# Changing a nanobody against a Bacteroidota CoA-binding protein

Target, a CoA-binding protein from Bacteroidota (possibly one domain of it): MKSTLVFGASLKPHRISHQVVKKLRSRQINTSAFGVEEGHIDGVQVITNLNNLQSVHTISLYISPPNQPEYFDQILSLNPNRVIFNPGTENPEFYKLLRAKDIEVEIACTLTMLALDLY

Starting nanobody, with both chains numbered sequentially: QVQLQESGGGLVQAGGSLRLSCAASGSFVDNLDMGWYRQAPGKEREQVAGILISGSTFYADSVKGRFTISRDNDTVYLQMNSLKPEDTAVYYCAAVYYDEDDPSKSKGYWGQGTQVTVSS

This is the structural model for those sequences.
């Protein structure tokens, strides 16, 4: 299974990053969530501090490009197999950093991948 | 349920054009995000273009400026211009229904695919 960190998870039910957490859990994928506000989404804790996160296979990004640089080192240190850049998060400079460490860059909508069994 | 029927594939010389069509029928046809994917031999299936219910569009970097996705009601089109041999693949129409109230009800659907072959 491809354990997944939803990076930029929202507690607001209509936000895409909220729905992604719920969809990942409905597929029985081991799911972690990081966001700006602490809480829970269907039993998944949304944390606001990346300390103590265990490595994950996939990071699904919901952070806009201007907000990404402060997290480059932390995301690289988690050493995922892939990072998915969802619509509005595309950042070629970050692709370069990830690819230099042999981390796969996928430019895709995570909900679409899950719905189409492409995850 | 949703059924998707592709058409318009074929053989074309490099630099040429093709227009793919995908007709959707069944339940929820006016509430689908739709798009085109392609799969070349020995490669993973990749998204080429998408069009949301809102009308917003998405394109893979490899096709930007050459391909155009559009929708007319329950039919989605992919206009492919300036075709290159590396565009050779089976092209699949895809549709996704997102249930805002219950994400587990979200469903994706695939067409059977249409072959596009671009000769050099």
């Amino acid at each position: 299974m491809k354990s997944t960190l939803v990076f930029g998870a929202s507690l607001k039910p209509h936000r895409i990053s909220h729905q992604v957490v719920k969809k990942l859990r409905s597929r029985q994928i081991n799911t972690s969530a990081f966001g700006v506000e602490e809480g829970h989404i269907d039993g998944v804790q949304v944390i606001t501090n990346l300390n103590n996160l265990q490595s994950v296979h996939t990071i699904s990004l919901y952070i806009s490009p201007p907000n990404q640089p402060e997290y480059f080192d932390q995301i690289l240190s988690l050493n995922p197999n892939r990072v998915i850049f969802n619509p509005g998060t595309e950042n070629p400079e970050f692709y370069k950093l990830l690819r230099a460490k042999d981390i796969e860059v996928e430019i895709a909508c995570t909900l679409t991948m899950l719905a189409l069994d492409l995850y | 349920q949703v059924q998707l029927q592709e058409s318009g594939g074929g053989l074309v010389q490099a630099g040429g054009s093709l227009r793919l069509s995908c007709a959707a029928s069944g339940s929820f046809v006016d509430n689908l995000d739709m798009g085109w994917y392609r799969q070349a031999p020995g490669k993973e299936r990749e998204q080429v273009a998408g069009i949301l219910i809102s009308g917003s569009t998405f394109y893979a970097d490899s096709v930007k400026g050459r391909f155009t996705i559009s929708r007319d009601n329950d039919t989605v089109y992919l206009q492919m211009n300036s075709l290159k041999p590396e565009d050779t693949a089976v092209y699949y129409c895809a549709a996704v229904y997102y249930d805002e109230d219950d994400p587990s009800k979200s469903k994706g659907y695939w067409g059977q695919g249409t072959q596009v072959t671009v000769s050099s």

Every structure and every effect on binding described here is a computed prediction, not a measurement.

## A95V/S106E

Q: In the binder's CDR3, A95 grazes target L116, and the backbone of S106 hydrogen-bonds to target K23. What does A95V/S106E do?

A: It is predicted to diminish binding sharply, so the starting design remains the baseline. No reliable pose emerges. Both side chains grow and might crowd the loop, but their effects cannot be separated.

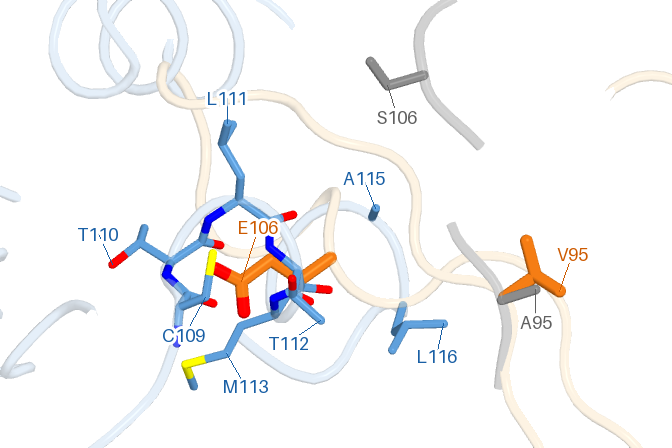
A95V/S106E overlaid on the baseline pose near target T112, A115 and L116, with old side chains gray, new ones orange and target residues blue. Here and below, any dashes link polar atoms that lie close in one sampled model; the discussion ignores those that don't recur across predictions.

## S104E

Q: Binder S104, also in CDR3, lightly touches target K23. How does a glutamate fare here?

A: The design ranks far worse. E104 rests against target S26 and forms no salt bridge with K23. A nearby lysine does not guarantee an acid a partner, and the longer side chain may disturb the loop.

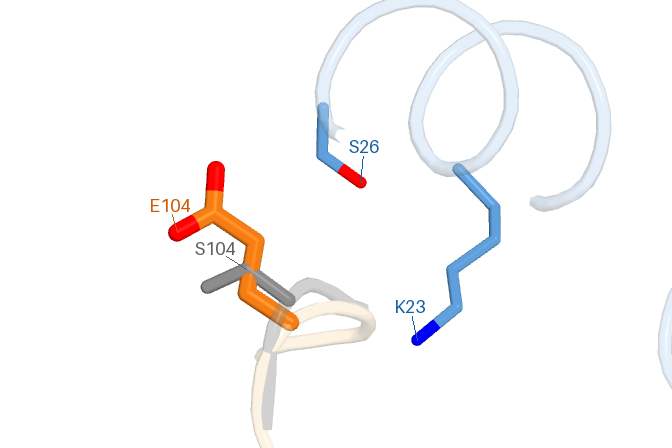
S104E beside target K23 and S26.

## F58Y/Y98F

Q: Binder F58 in CDR2 brushes target I107, while Y98 in CDR3 lies against target L111 and hydrogen-bonds to T112. What if one ring gains a hydroxyl and the other loses it?

A: F58Y/Y98F is predicted to boost binding greatly and becomes the baseline. Y58 settles against target P87, A108 and C109, while F98 keeps the L111 contact without the hydrogen bond. The broader packing at 58 is a plausible cause, though neither change is tested alone.

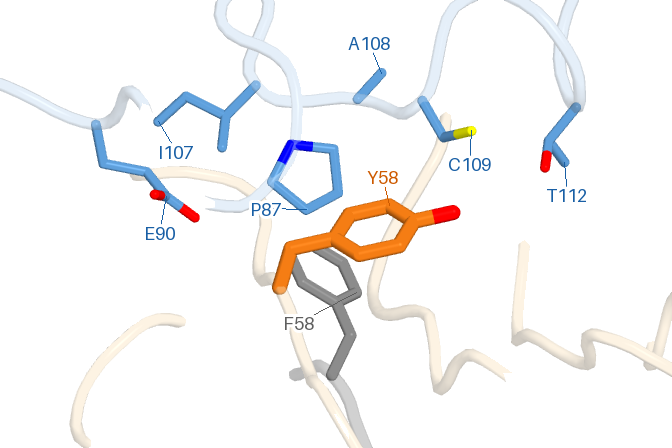
F58Y among target P87, I107, A108 and C109.

## Y58F/S104Y

Q: Binder Y58 covers target P87, A108 and C109, and the S104 backbone now hydrogen-bonds to target K23. What follows from Y58F/S104Y?

A: This design ranks far worse. F58 has no lasting target contact, and Y104 leans on target S26. The hydroxyl at 58 may help seat the ring, but bulk at 104 could also explain the loss.

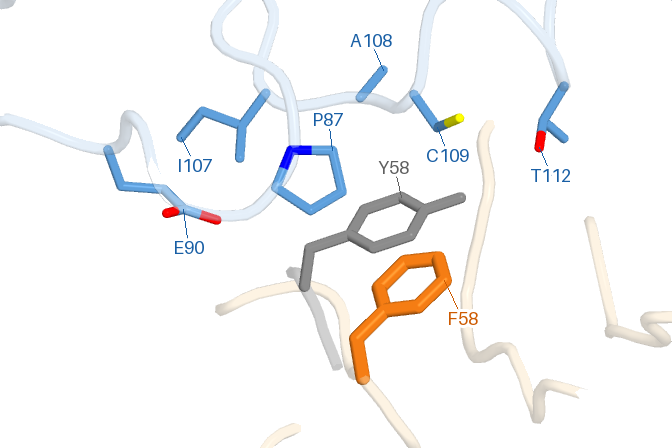
Y58F with target P87, A108 and C109.

## Y58P

Q: What happens when proline replaces binder Y58, which lies on target P87, A108 and C109?

A: The change is predicted to diminish binding. P58 holds no steady contact, binder L52 leaves target P87, and binder D61 loses both its salt bridge to target R99 and its contact with I107. Binder S106 and W110 gain hydrogen bonds, apparently too little compensation. Proline probably lacks the reach and may distort the strand.

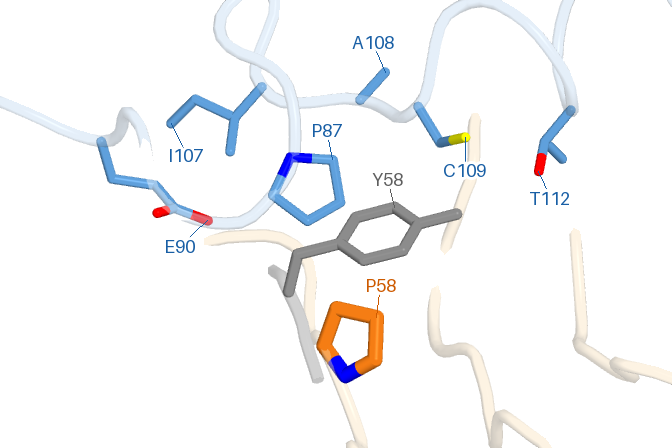
Y58P near target P87, A108 and C109.

## L52V/D102E

Q: Binder L52 in CDR2 rests on target P87, and D102 in CDR3 has no regular partner. How does L52V/D102E compare?

A: It ranks about the same, and the baseline stays. The pose shifts: V52 and Y58 lose their packing on the target, while E102 forms a salt bridge with target K22. Binder P103 also meets target I16, and S104 hydrogen-bonds to target Q19. Gains on one side seem to offset losses on the other.

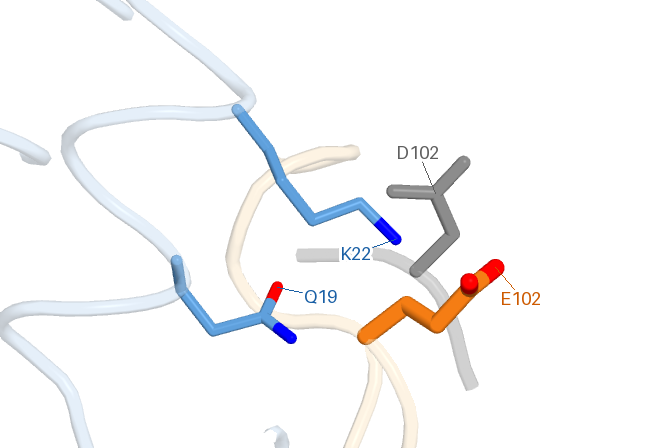
D102E beside target Q19 and K22.

## A95F/S104E

Q: Binder A95 just reaches target L116, and S104 makes a backbone hydrogen bond to target K23. What is the effect of A95F/S104E?

A: Predicted binding drops steeply, with no dependable pose. S104E already did badly alone in the starting design, so this says little about phenylalanine at 95.

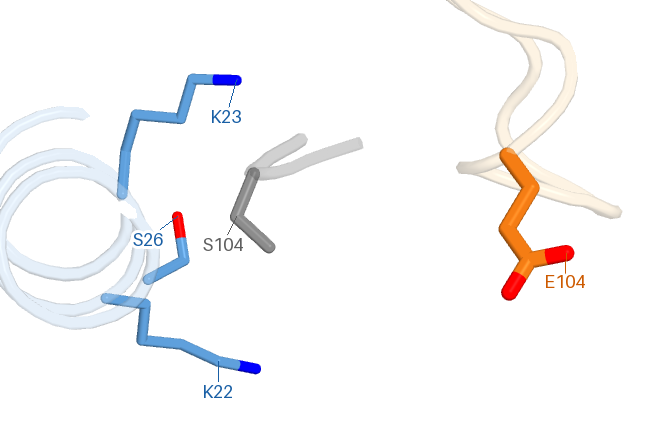
S104E overlaid on the baseline pose near target K22, K23 and S26.

## A95E

Q: Binder A95 has only a glancing contact with target L116. What does glutamate do there on its own?

A: The design ranks far worse and cannot be placed on the target with confidence. So faint a contact does not explain the loss. The small alanine may instead be needed to shape the base of CDR3.

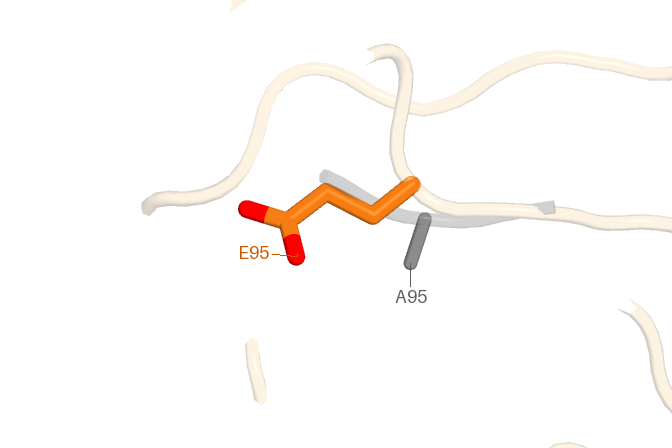
A95E overlaid on the baseline pose, with no target residue close enough to draw.

## A95P/S106G

Q: Binder A95 skims target L116, and S106 skims target K23 and A115. How does A95P/S106G turn out?

A: It is predicted to diminish binding severely, leaving no convincing pose. Proline restricts the backbone and glycine loosens it, so either could reshape CDR3. Every design that replaces A95 has done badly, although only A95E isolates the position.

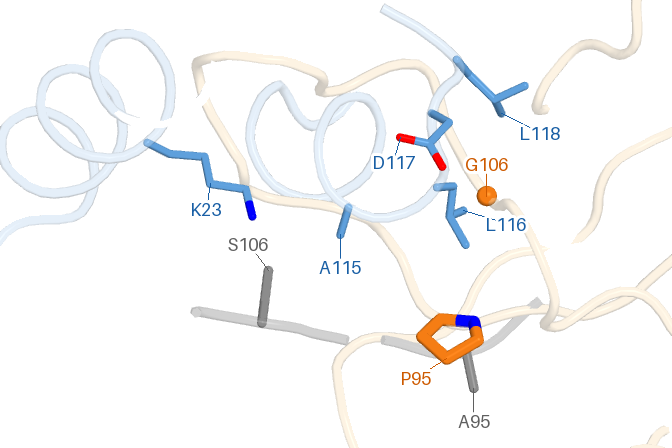
A95P/S106G overlaid on the baseline pose near target K23, A115 and L116.

## A94F

Q: Binder A94, at the start of CDR3, sits against target L116. What comes of a phenylalanine there?

A: The design ranks better, and A94F joins the baseline. F94 contacts both target T112 and L116, probably filling space beside this helix that a methyl group leaves empty. Binder P103 gains packing and a backbone hydrogen bond with target K23, while binder Y37 and D61 lose touch with target L116 and I107, respectively.

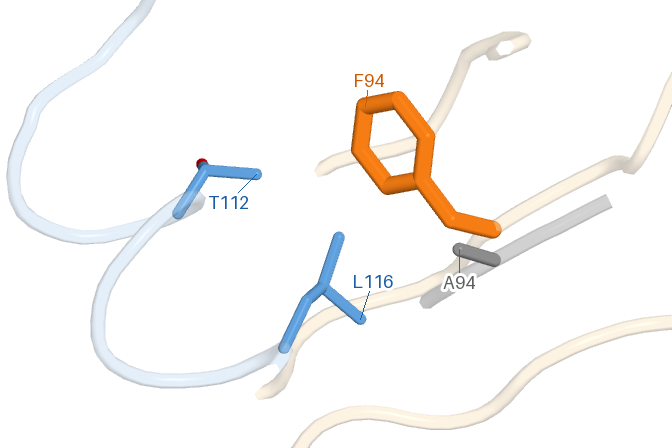
A94F against target T112 and L116.

## P103L

Q: Binder P103 in CDR3 lies along target Q19 and K23, with a backbone hydrogen bond to K23. What does P103L change?

A: Predicted binding is essentially unchanged, so proline stays. L103 makes the same contacts. The hydrogen bond uses the backbone, and either nonpolar side chain seems able to rest along these long target residues.

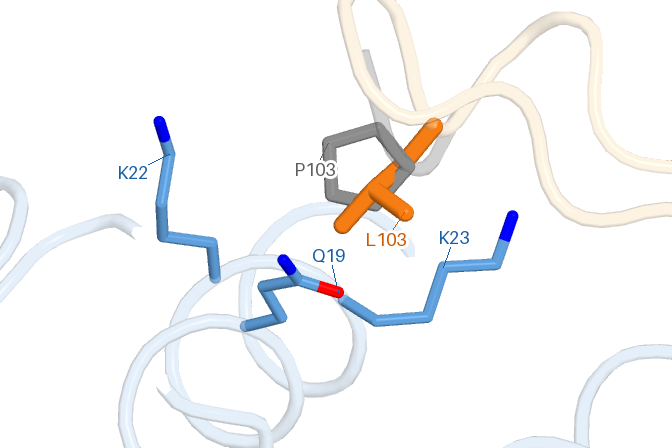
P103L beside target Q19, K22 and K23.

## Y59F/F94L

Q: Binder Y59 in CDR2 grazes target I107, and F94 presses on target T112 and L116. Where does Y59F/F94L rank?

A: It ranks worse than the baseline. F59 still only grazes I107, but L94 keeps just the L116 contact, and binder P103 slips off target Q19. As with alanine, missing T112 may be the cost at 94, though Y59F could contribute.

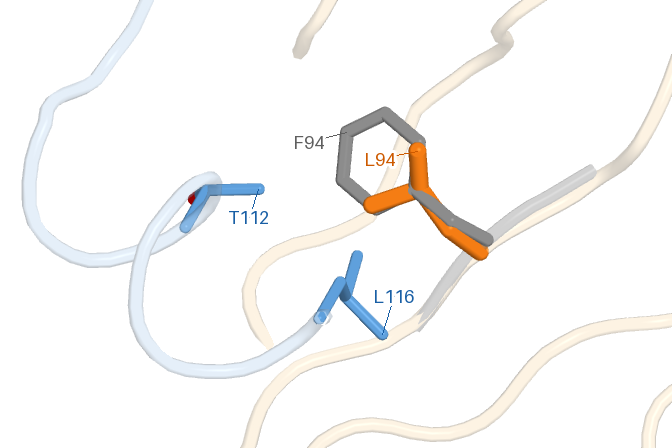
F94L next to target T112 and L116.

## L52Y/F98L

Q: Binder L52 contacts target P87, and F98 now spans target L111 and T112. What does L52Y/F98L bring?

A: The pair is predicted to diminish binding greatly. Y52 still meets P87, but binder Y58 loses target P87 and C109, and L98 reaches only L111. A ring at 52 may displace Y58, or leucine at 98 may cover too little of the helix.

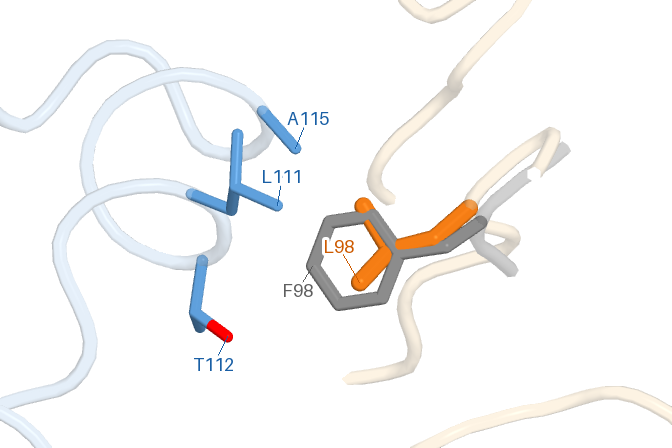
F98L near target L111, T112 and A115.

## G108M

Q: Binder G108 in CDR3 lightly touches target A115 and L116. How does methionine do in its place?

A: The design ranks far worse, with no trustworthy pose. In the starting design, this glycine's backbone hydrogen-bonds to that of A115. Such a close approach probably leaves little room for a long side chain.

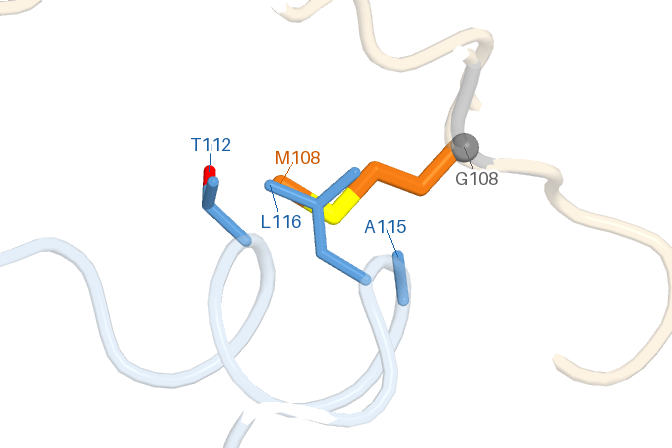
G108M overlaid on the baseline pose near target T112, A115 and L116.

## Y58R

Q: Binder Y58 lies across target P87, A108 and C109. What is predicted for arginine there?

A: Y58R is predicted to diminish binding sharply, and no clear pose is found. Although target E90 is nearby, the residues under the ring are largely nonpolar and probably suit a flexible, charged side chain poorly.

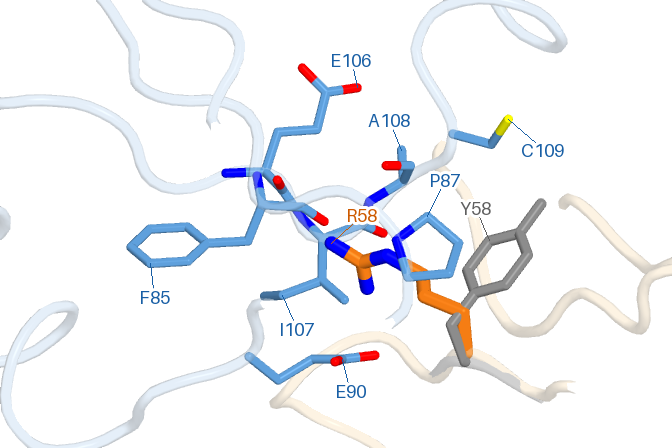
Y58R overlaid on the baseline pose near target P87, E90, A108 and C109.

## E100D

Q: Binder E100 in CDR3 makes faint contact with target Q19. What does shortening it to aspartate do?

A: The design ranks about level with the baseline, which is kept. D100 has no steady target contact, while binder S106 gains a hydrogen bond to target K23. The original contact probably contributes little.

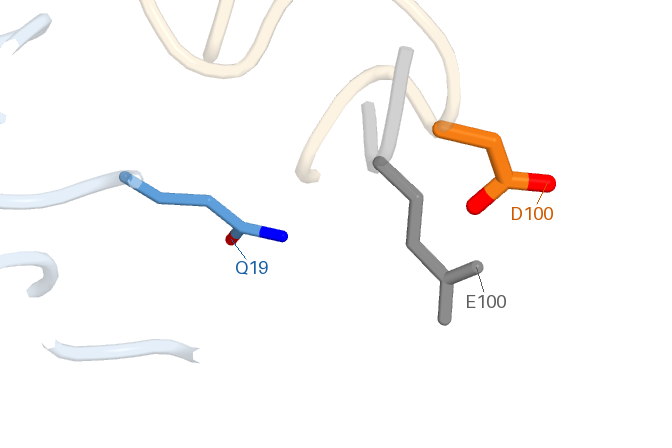
E100D near target Q19.

## Y58K

Q: How does lysine compare with binder Y58 against target P87, A108 and C109?

A: It ranks far worse and yields no reliable pose. The result echoes arginine and supports the inference that this patch prefers tyrosine's flat ring to a positive charge.

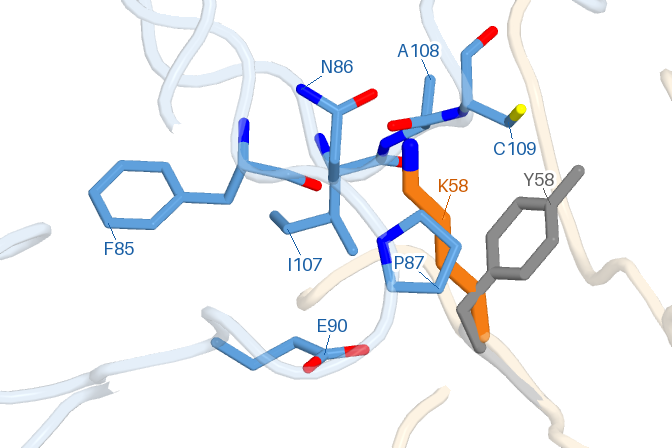
Y58K overlaid on the baseline pose near target P87, E90, A108 and C109.

## E100W

Q: Binder E100 only brushes target Q19. What happens with tryptophan there?

A: Predicted binding holds about steady, and the change is not kept. W100 lies against target I16 and Q19, but binder P103 loses its packing on target Q19 and K23. The large ring seems to trade one set of contacts for another.

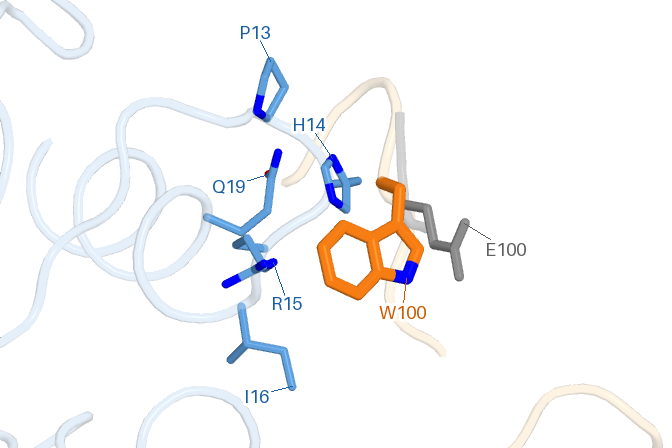
E100W beside target I16 and Q19.

## Y58K/S104F

Q: Binder Y58 rests on target P87, A108 and C109, while S104 now just grazes target K23. What does Y58K/S104F do?

A: This design ranks far worse, with no credible pose. Y58K alone does the same, so the effect of S104F cannot be judged.

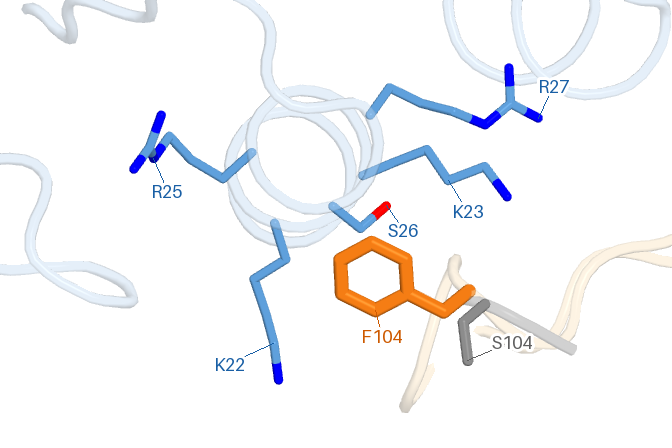
S104F overlaid on the baseline pose near target K23, S26 and R27.

## The resulting design

The best design carries F58Y/A94F/Y98F. It ranks far better than the start, and its interface is predicted with confidence.

Its sequence: QVQLQESGGGLVQAGGSLRLSCAASGSFVDNLDMGWYRQAPGKEREQVAGILISGSTYYADSVKGRFTISRDNDTVYLQMNSLKPEDTAVYYCFAVYFDEDDPSKSKGYWGQGTQVTVSS

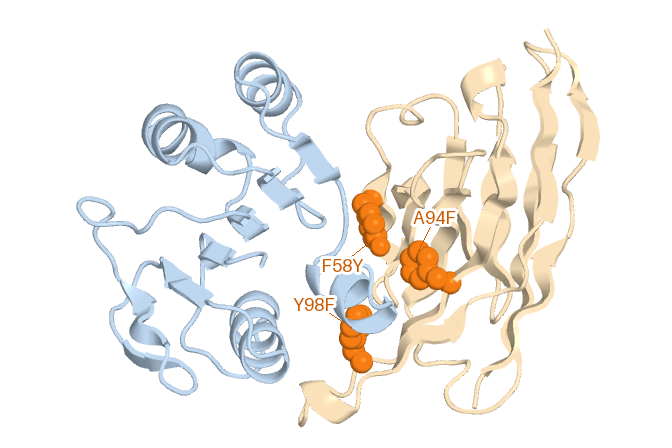
The whole final complex, with the target pale blue, the binder pale orange and side chains that differ from the start as orange spheres.

## What this target wants from a binder

The predictions favor nonpolar cover for the target stretch from L111 to L118. Binder F94, V96 and F98 cover the helical residues L111, T112, A115 and L116, while framework Y37 and W110 meet L118, with W110 also on L116. Phenylalanine outranks alanine at 94, and designs with leucine at 94 or 98 rank lower, though each carries a second change.

At target P87, A108 and C109, the predictions favor tyrosine at binder 58, with L52 alongside. Proline there is predicted to diminish binding, and lysine or arginine much more so. Polar framework contacts border this patch: binder Q47 hydrogen-bonds to the backbone of target I107, and binder D61 forms a salt bridge with target R99.

The edge around target Q19 and K23 appears more tolerant, accepting proline or leucine at binder 103 and either an acid or tryptophan at 100, with no predicted gain. The predictions favor keeping binder A95, S104 and G108 as they are. These small residues barely contact the target, yet every design that enlarges one of them ranks far worse.